# Editing a nanobody against a cyanobacterial DUF4440 protein

The starting design is a nanobody that sits against a DUF4440 domain-containing protein from Cyanobacteriota, mainly through its CDR3 loop. All structures and binding outcomes here come from computation rather than measurement.

Target sequence: MNSVMIETIRNFSKRWNEMSATKNLSGMVALYATDTLWLPPNDARSIGTIAVRETYERLFQAQNISLVHTTDNIMVSKLGDMATEIGAYELSMDTPQGEFKDKGKYFFLLIKVDGEWKIAADMFNSDKPVLEQRS

Starting nanobody: QVQLVESGGGLVQAGGSLRLSCAASGFTRPPYDMYWYRQAPGKEREWVAAIDWDGSSIEYADSVKGRFTISRDNAKNTVYLQMNSLKPEDTAVYYCYVPRWIGYWGQGTQVTVSA

Structure prediction before any mutation:
């Protein structure tokens, strides 16, 4: 029975949303494992928190930034040392080109590091169609 | 900070040529793909051409095929758009775009083609 462990992951997700809502860059980056896999759409993968920090630094400096996760599914390993979280994200912000909006989905692989949950992999992409390059 | 700077726009008579440049700087993970878009007054922004990071995949919008050529010089972090046989319909602000999760746009360069 993993219902208590599932609540632990829900509390982690709430903390992620708190770091986003308060634009706490250091707090956000601290949720990621030091060797995390950053797996963004249409871009090379990265290892470590440099790309994580770069991404959230850009986002948190934007005017009217809102990035929110909604949790859809949590699975916890039998030993309680690994978990997955799948959910939806909604992003809006102002850019020089006008208001930018995006909706998509994310996948977290979570591991315990010294008793704390950390994001070991973060893969995500937009629900919007990819812009066509051909007529 | 990532910057994309377009240059090379201007006023040209129909049938003429212009070469646009997009100089990129501040990317922590080069190389990058590059797209050209354009936007005429009162119209939606439209895709014009694309080149992948090593130049091996190139695509064009049907309206510019055979007249425009995209190329890149990765030593200079610059992508070019050679525009030949220009028509008044090509009048627009031309933007370069680098696709990322949240992409990067240049500020644009005006191209005006007089009849």
């Amino acid at each position: 029975m993993n219902s208590v462990m599932i609540e632990t992951i829900r509390n982690f997700s709430k903390r992620w949303n708190e770091m986003s809502a308060t634009k706490n860059l250091s707090g956000m980056v601290a949720l990621y494992a030091t060797d995390t896999l950053w797996l963004p759409p249409n871009d090379a993968r990265s290892i470590g928190t440099i790309a994580v920090r770069e991404t959230y630094e850009r986002l948190f400096q934007a005017q009217n930034i809102s990035l929110v996760h909604t949790t859809d599914n949590i699975m916890v390993s039998k030993l309680g040392d690994m978990a997955t979280e799948i959910g939806a994200y909604e992003l809006s912000m102002d850019t020089p080109q006008g208001e930018f909006k995006d909706k998509g989905k994310y996948f977290f692989l979570l591991i315990k590091v010294d008793g704390e949950w950390k994001i070991a992999a973060d893969m995500f992409n937009s629900d919007k169609p990819v812009l066509e390059q051909r007529s | 900070q990532v910057q994309l700077v377009e240059s090379g726009g201007g006023l040209v008579q129909a049938g003429g040529s212009l070469r646009l440049s997009c100089a990129a700087s501040g990317f922590t993970r080069p190389p990058y793909d590059m797209y050209w878009y354009r936007q005429a007054p009162g119209k939606e922004r439209e895709w014009v051409a694309a080149i992948d990071w090593d130049g091996s995949s190139i695509e064009y919008a049907d309206s510019v095929k055979g007249r425009f050529t995209i190329s890149r010089d990765n030593a200079k972090n610059t992508v070019y758009l050679q525009m030949n046989s220009l028509k008044p319909e090509d009048t627009a602000v031309y933007y370069c775009y680098v696709p990322r999760w949240i992409g990067y746009w240049g500020q644009g360069t005006q191209v005006t083609v007089s009849a």

Numbering runs sequentially along each chain, without an antibody scheme. The binder's W101 lies among target P41, T55, L59, Y89, L91 and F124, hydrogen bonding to target Y89 and D102. Binder I102 covers a neighbouring greasy patch, while binder R29 and R100 form salt bridges with target D43. Edits always name binder residues, and each is made on the current lead, initially this design.

## P99->I

Q: P99, in CDR3, only grazes target N42. Is predicted binding worse or better with P99->I?

A: Worse. The model cannot place this design reliably. Proline restricts the backbone, so it may matter more for loop shape than for contact.

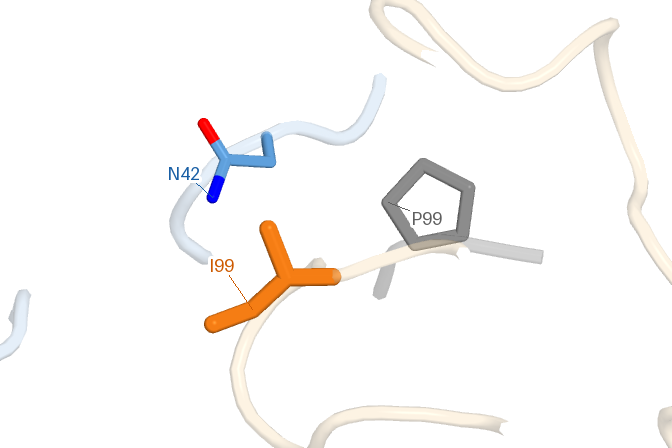
P99->I beside target N42, with the old side chain gray, the new one orange and target residues blue. Dashes in these pictures mark polar contacts in a single prediction; the description keeps to bonds found in a majority of the models.

## Y35->R/I102->P

Q: Y35, in CDR1, has no steady contact. I102, in CDR3, lies against target R58, L59, L91, M93 and F100, its backbone hydrogen bonding to R58. Would Y35->R/I102->P be expected to outcompete the current lead?

A: Yes, plausibly it would, and it becomes the current lead. P102 keeps most of the patch but loses target F100 and the hydrogen bond. R35 sits near the like-charged target R134. Elsewhere, binder R100 gains a salt bridge to target E54, P99 meets target N42, and W101 reaches target L67. Proline may stiffen the loop usefully, but neither edit is isolated.

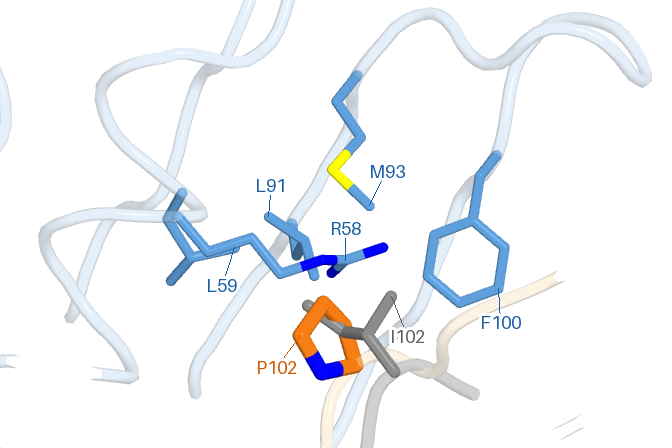
I102->P with target R58, L59, L91, M93 and F100.

## Y32->K/E59->H/R100->T

Q: Y32 (CDR1) rests on target D43 and A44, E59 (CDR2) brushes target R134, and R100 (CDR3) pairs with target D43 and E54. Where does Y32->K/E59->H/R100->T land in predicted binding relative to the current lead?

A: Below it. The pose shifts, and all three new residues make only faint contact. New hydrogen bonds reach target R58, but both R100 salt bridges vanish, as does binder R29's bridge to target D43. Lost charge pairing is a plausible cause.

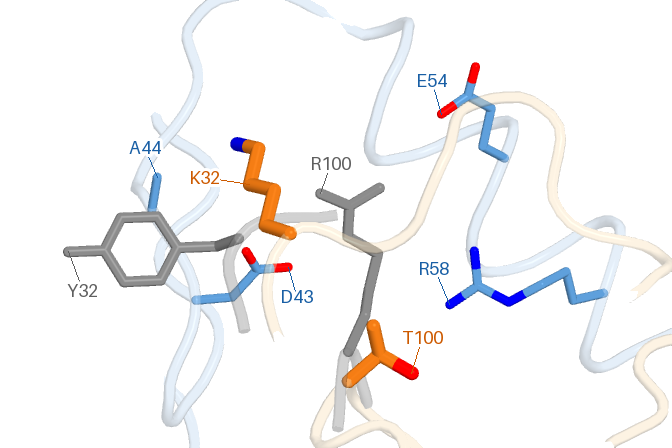
R100->T and Y32->K with target D43, A44, E54 and R58.

## R29->F/R35->Y

Q: In CDR1, R29 pairs with target D43 and touches S46, while R35 lies near target R134. Is predicted binding increased, decreased or unchanged by R29->F/R35->Y?

A: Decreased, sharply, with no dependable placement. Phenylalanine cannot form a salt bridge, which may explain this, though restoring Y35 could also contribute.

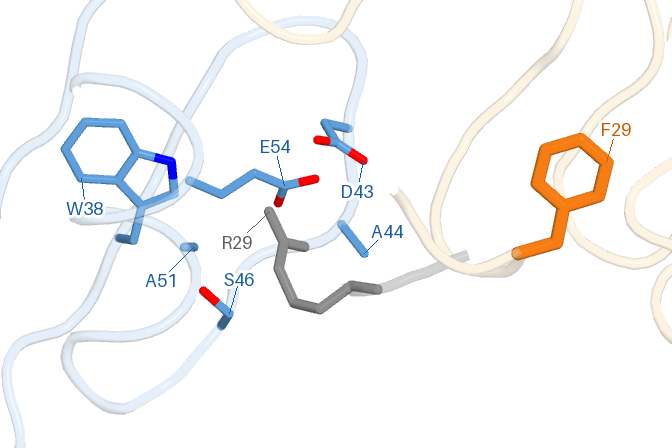
R29->F, laid onto the earlier design's pose, near target D43, S46 and E54.

## G103->S/Y104->S

Q: Both CDR3 residues engage target R58, G103 by a backbone hydrogen bond and Y104 by leaning against it. With G103->S/Y104->S, would the modelled complex be more or less stable?

A: Much less stable, and its arrangement is uncertain. Serine lacks both glycine's backbone freedom and tyrosine's broad face for arginine to lie on, so either edit could be responsible.

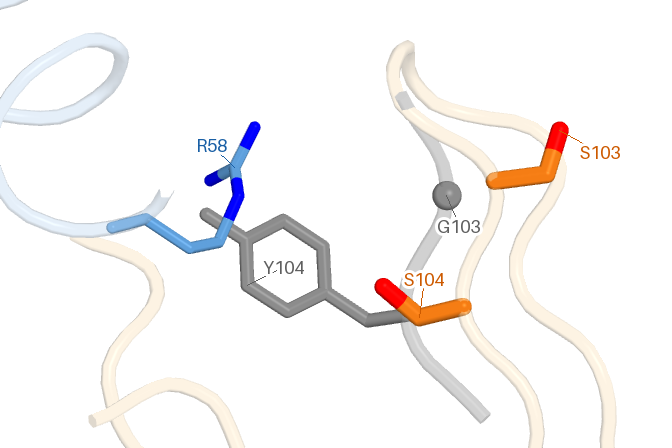
G103->S/Y104->S beside target R58.

## Y32->N

Q: Y32 rests on the target loop at D43 and A44. Real talk, is Y32->N bad news for predicted binding?

A: No, it's neutral news, and the current lead stays. N32 only skims that loop. Binder R29 leaves target S46 and binder R100 loses its bridge to target E54, suggesting that these contacts and the aromatic ring are dispensable.

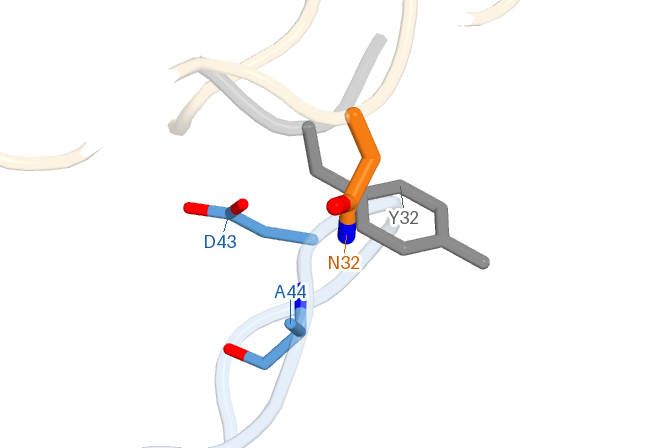
Y32->N with target D43 and A44.

## D33->A

Q: D33, in CDR1, makes glancing contact with target N42. Is binding predicted to be worse or better with D33->A?

A: Better, and this design becomes the current lead. A33 has no steady contact, and two salt bridges disappear: binder R29 to target D43, and binder R100 to target E54. The contacts do not explain the gain. Removing a negative charge near an acidic target loop may help.

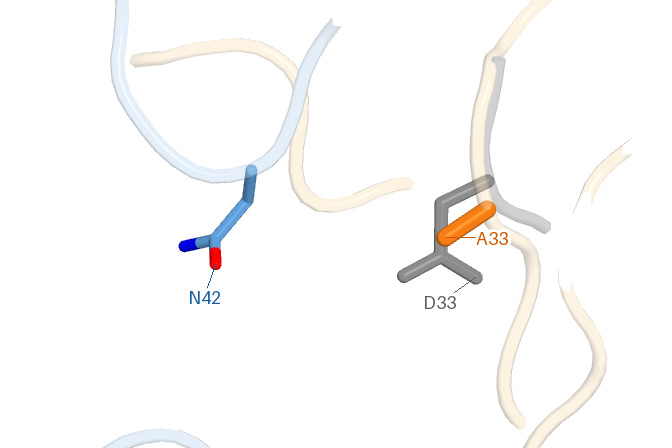
D33->A near target N42.

## R100->N

Q: R100 lies along target D43 and forms a salt bridge with it. Would R100->N be expected to outcompete the current lead?

A: No, plausibly it would lose by a wide margin. N100 hardly reaches target N42 and D43. Binder P99 gains a backbone hydrogen bond to target N42, but P102 slips off target L91 and F100. A short, neutral side chain probably cannot anchor the loop as arginine does.

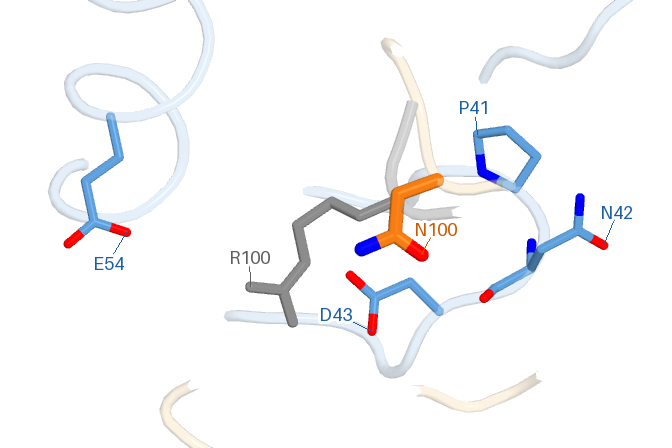
R100->N with target P41, N42, D43 and E54.

## E59->Y/P102->L

Q: E59 now forms a salt bridge with target R134, and P102 covers target R58, L59, L91, M93 and F100. Where does the prediction put E59->Y/P102->L relative to the current lead?

A: Far below it, without a trustworthy pose. Tyrosine removes a charge, and leucine relaxes the backbone. The starting design accommodates isoleucine at 102, so size alone is an unconvincing explanation.

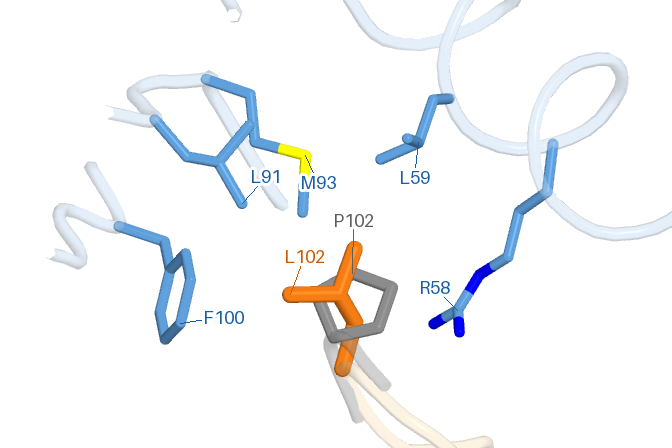
P102->L with target R58, L59, L91, M93 and F100.

## R29->M

Q: In the current lead, R29 pairs with E54 on a target helix. Classify the predicted effect of R29->M on binding as increased, decreased or unchanged.

A: Greatly decreased, and the model finds no convincing placement. Methionine is long and flexible but uncharged, so this lone edit suggests that the acidic surface needs arginine's charged tip.

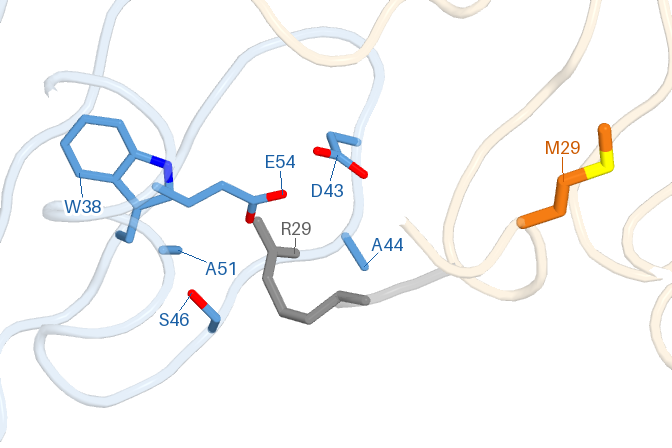
R29->M, laid onto the earlier design's pose, near target D43, A51 and E54.

## R29->F/P99->L

Q: R29 pairs with target E54, and P99 sits against target N42. If R29->F/P99->L went in, would the computed complex be more or less stable?

A: Far less stable, with the pose unresolved. Each position has already fared poorly with a lone hydrophobic replacement, so lost charge and lost rigidity may both contribute.

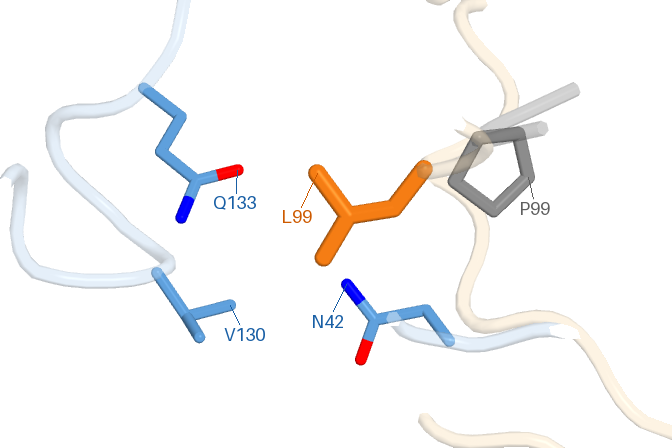
P99->L with target N42, V130 and Q133.

## Y32->N/W101->Y/G103->D

Q: Y32 now only brushes target D43 and A44. W101, in CDR3, fills the hydrophobic pocket and hydrogen bonds to target Y89, while G103's backbone bonds to target R58. Real talk, is Y32->N/W101->Y/G103->D bad news for predicted binding?

A: No, good news: predicted binding rises, making this the current lead. The pose shifts, and N32 settles on target A44. Y101 keeps target P41, Y89, L91 and F124 and hydrogen bonds to both Y89 and D102. D103 scarcely meets target R58, but the backbones of binder R100 and P102 now bond to it, while P102 leaves target L91. The reorganised hydrogen bonds may explain the gain, though no single edit can take credit.

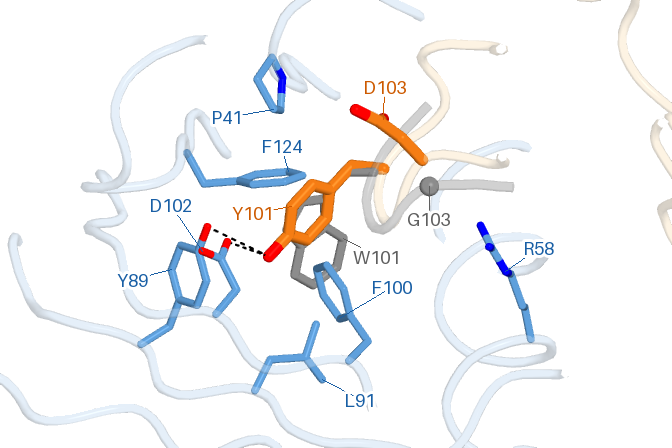
W101->Y/G103->D with target P41, R58, Y89, L91, D102 and F124.

## R100->L

Q: R100 pairs with target D43, and its backbone bonds to target R58. Is modelled binding worse or better with R100->L?

A: Much worse, and no reliable pose emerges. Leucine offers bulk without charge, pointing again to the salt bridge.

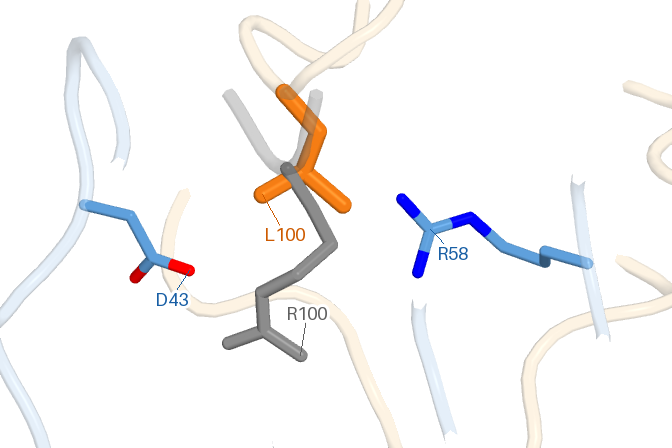
R100->L with target D43 and R58.

## P102->F/Y104->P

Q: P102 touches target R58, L59, M93 and F100. Both its backbone and Y104 hydrogen bond to target R58. Would P102->F/Y104->P be predicted to outcompete the current lead?

A: No, plausibly it would lose heavily, and its placement is uncertain. Phenylalanine may crowd the patch, while proline removes the ring lying against target R58 and may bend the loop.

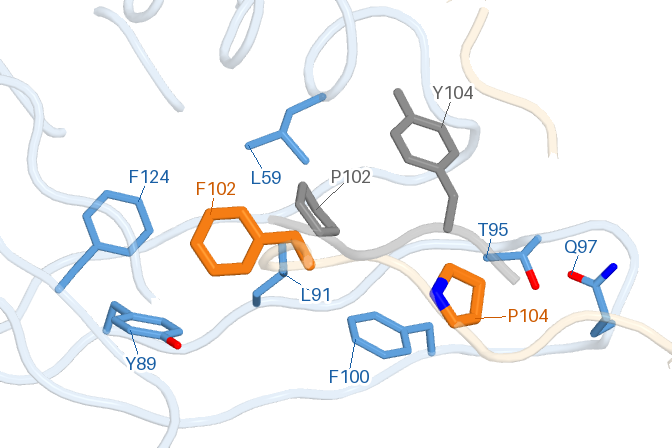
P102->F/Y104->P with target L59, L91, Q97 and F100.

## Y101->F

Q: Y101 sits among target P41, Y89, L91 and F124, hydrogen bonding to Y89 and D102. Where does Y101->F land in predicted binding relative to the current lead?

A: Far below it. F101 keeps only target L91 and F124. Binder R100 loses its bond to target R58, and P102 leaves target F100. Only a hydroxyl is removed, so the pocket appears to need a hydrogen-bonding group, which tryptophan also supplies.

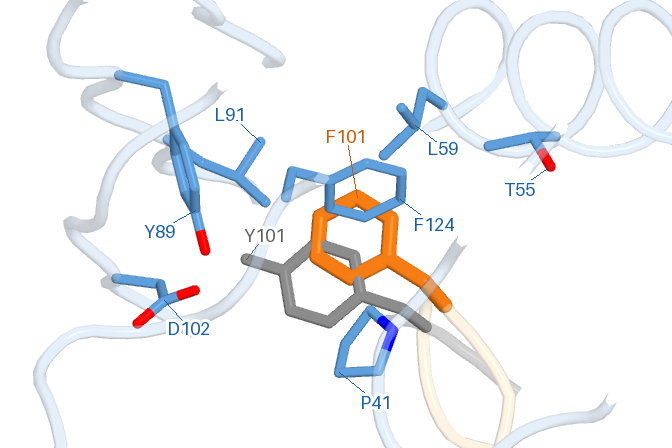
Y101->F with target P41, Y89, L91, D102 and F124.

## What this target wants

The best design overall carries Y32->N/D33->A/Y35->R/W101->Y/I102->P/G103->D. It is predicted to bind far better than the start, with moderate confidence in its interface.

Final nanobody: QVQLVESGGGLVQAGGSLRLSCAASGFTRPPNAMRWYRQAPGKEREWVAAIDWDGSSIEYADSVKGRFTISRDNAKNTVYLQMNSLKPEDTAVYYCYVPRYPDYWGQGTQVTVSA

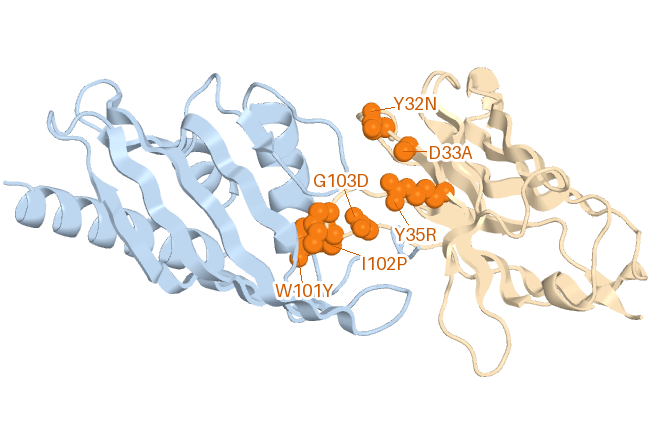
The final complex, with the target pale blue, the binder pale orange and side chains that differ from the start as orange spheres.

The predictions favor a hydrogen-bonding aromatic at binder position 101, facing target Y89 and D102, and arginines at 29 and 100, paired with target E54 and D43. They favor proline at 99 and, on evidence from combined edits only, proline at 102 on the greasy patch and tyrosine at 104 against target R58. Binder R35 ends up paired with target E132, though its contribution is not isolated. Position 32 tolerates asparagine, and 33 does better with alanine than aspartate.

The edits to avoid, by these predictions, are those that neutralise R29 or R100, replace P99 with a branched hydrophobic residue, or strip the polar group from the ring at 101.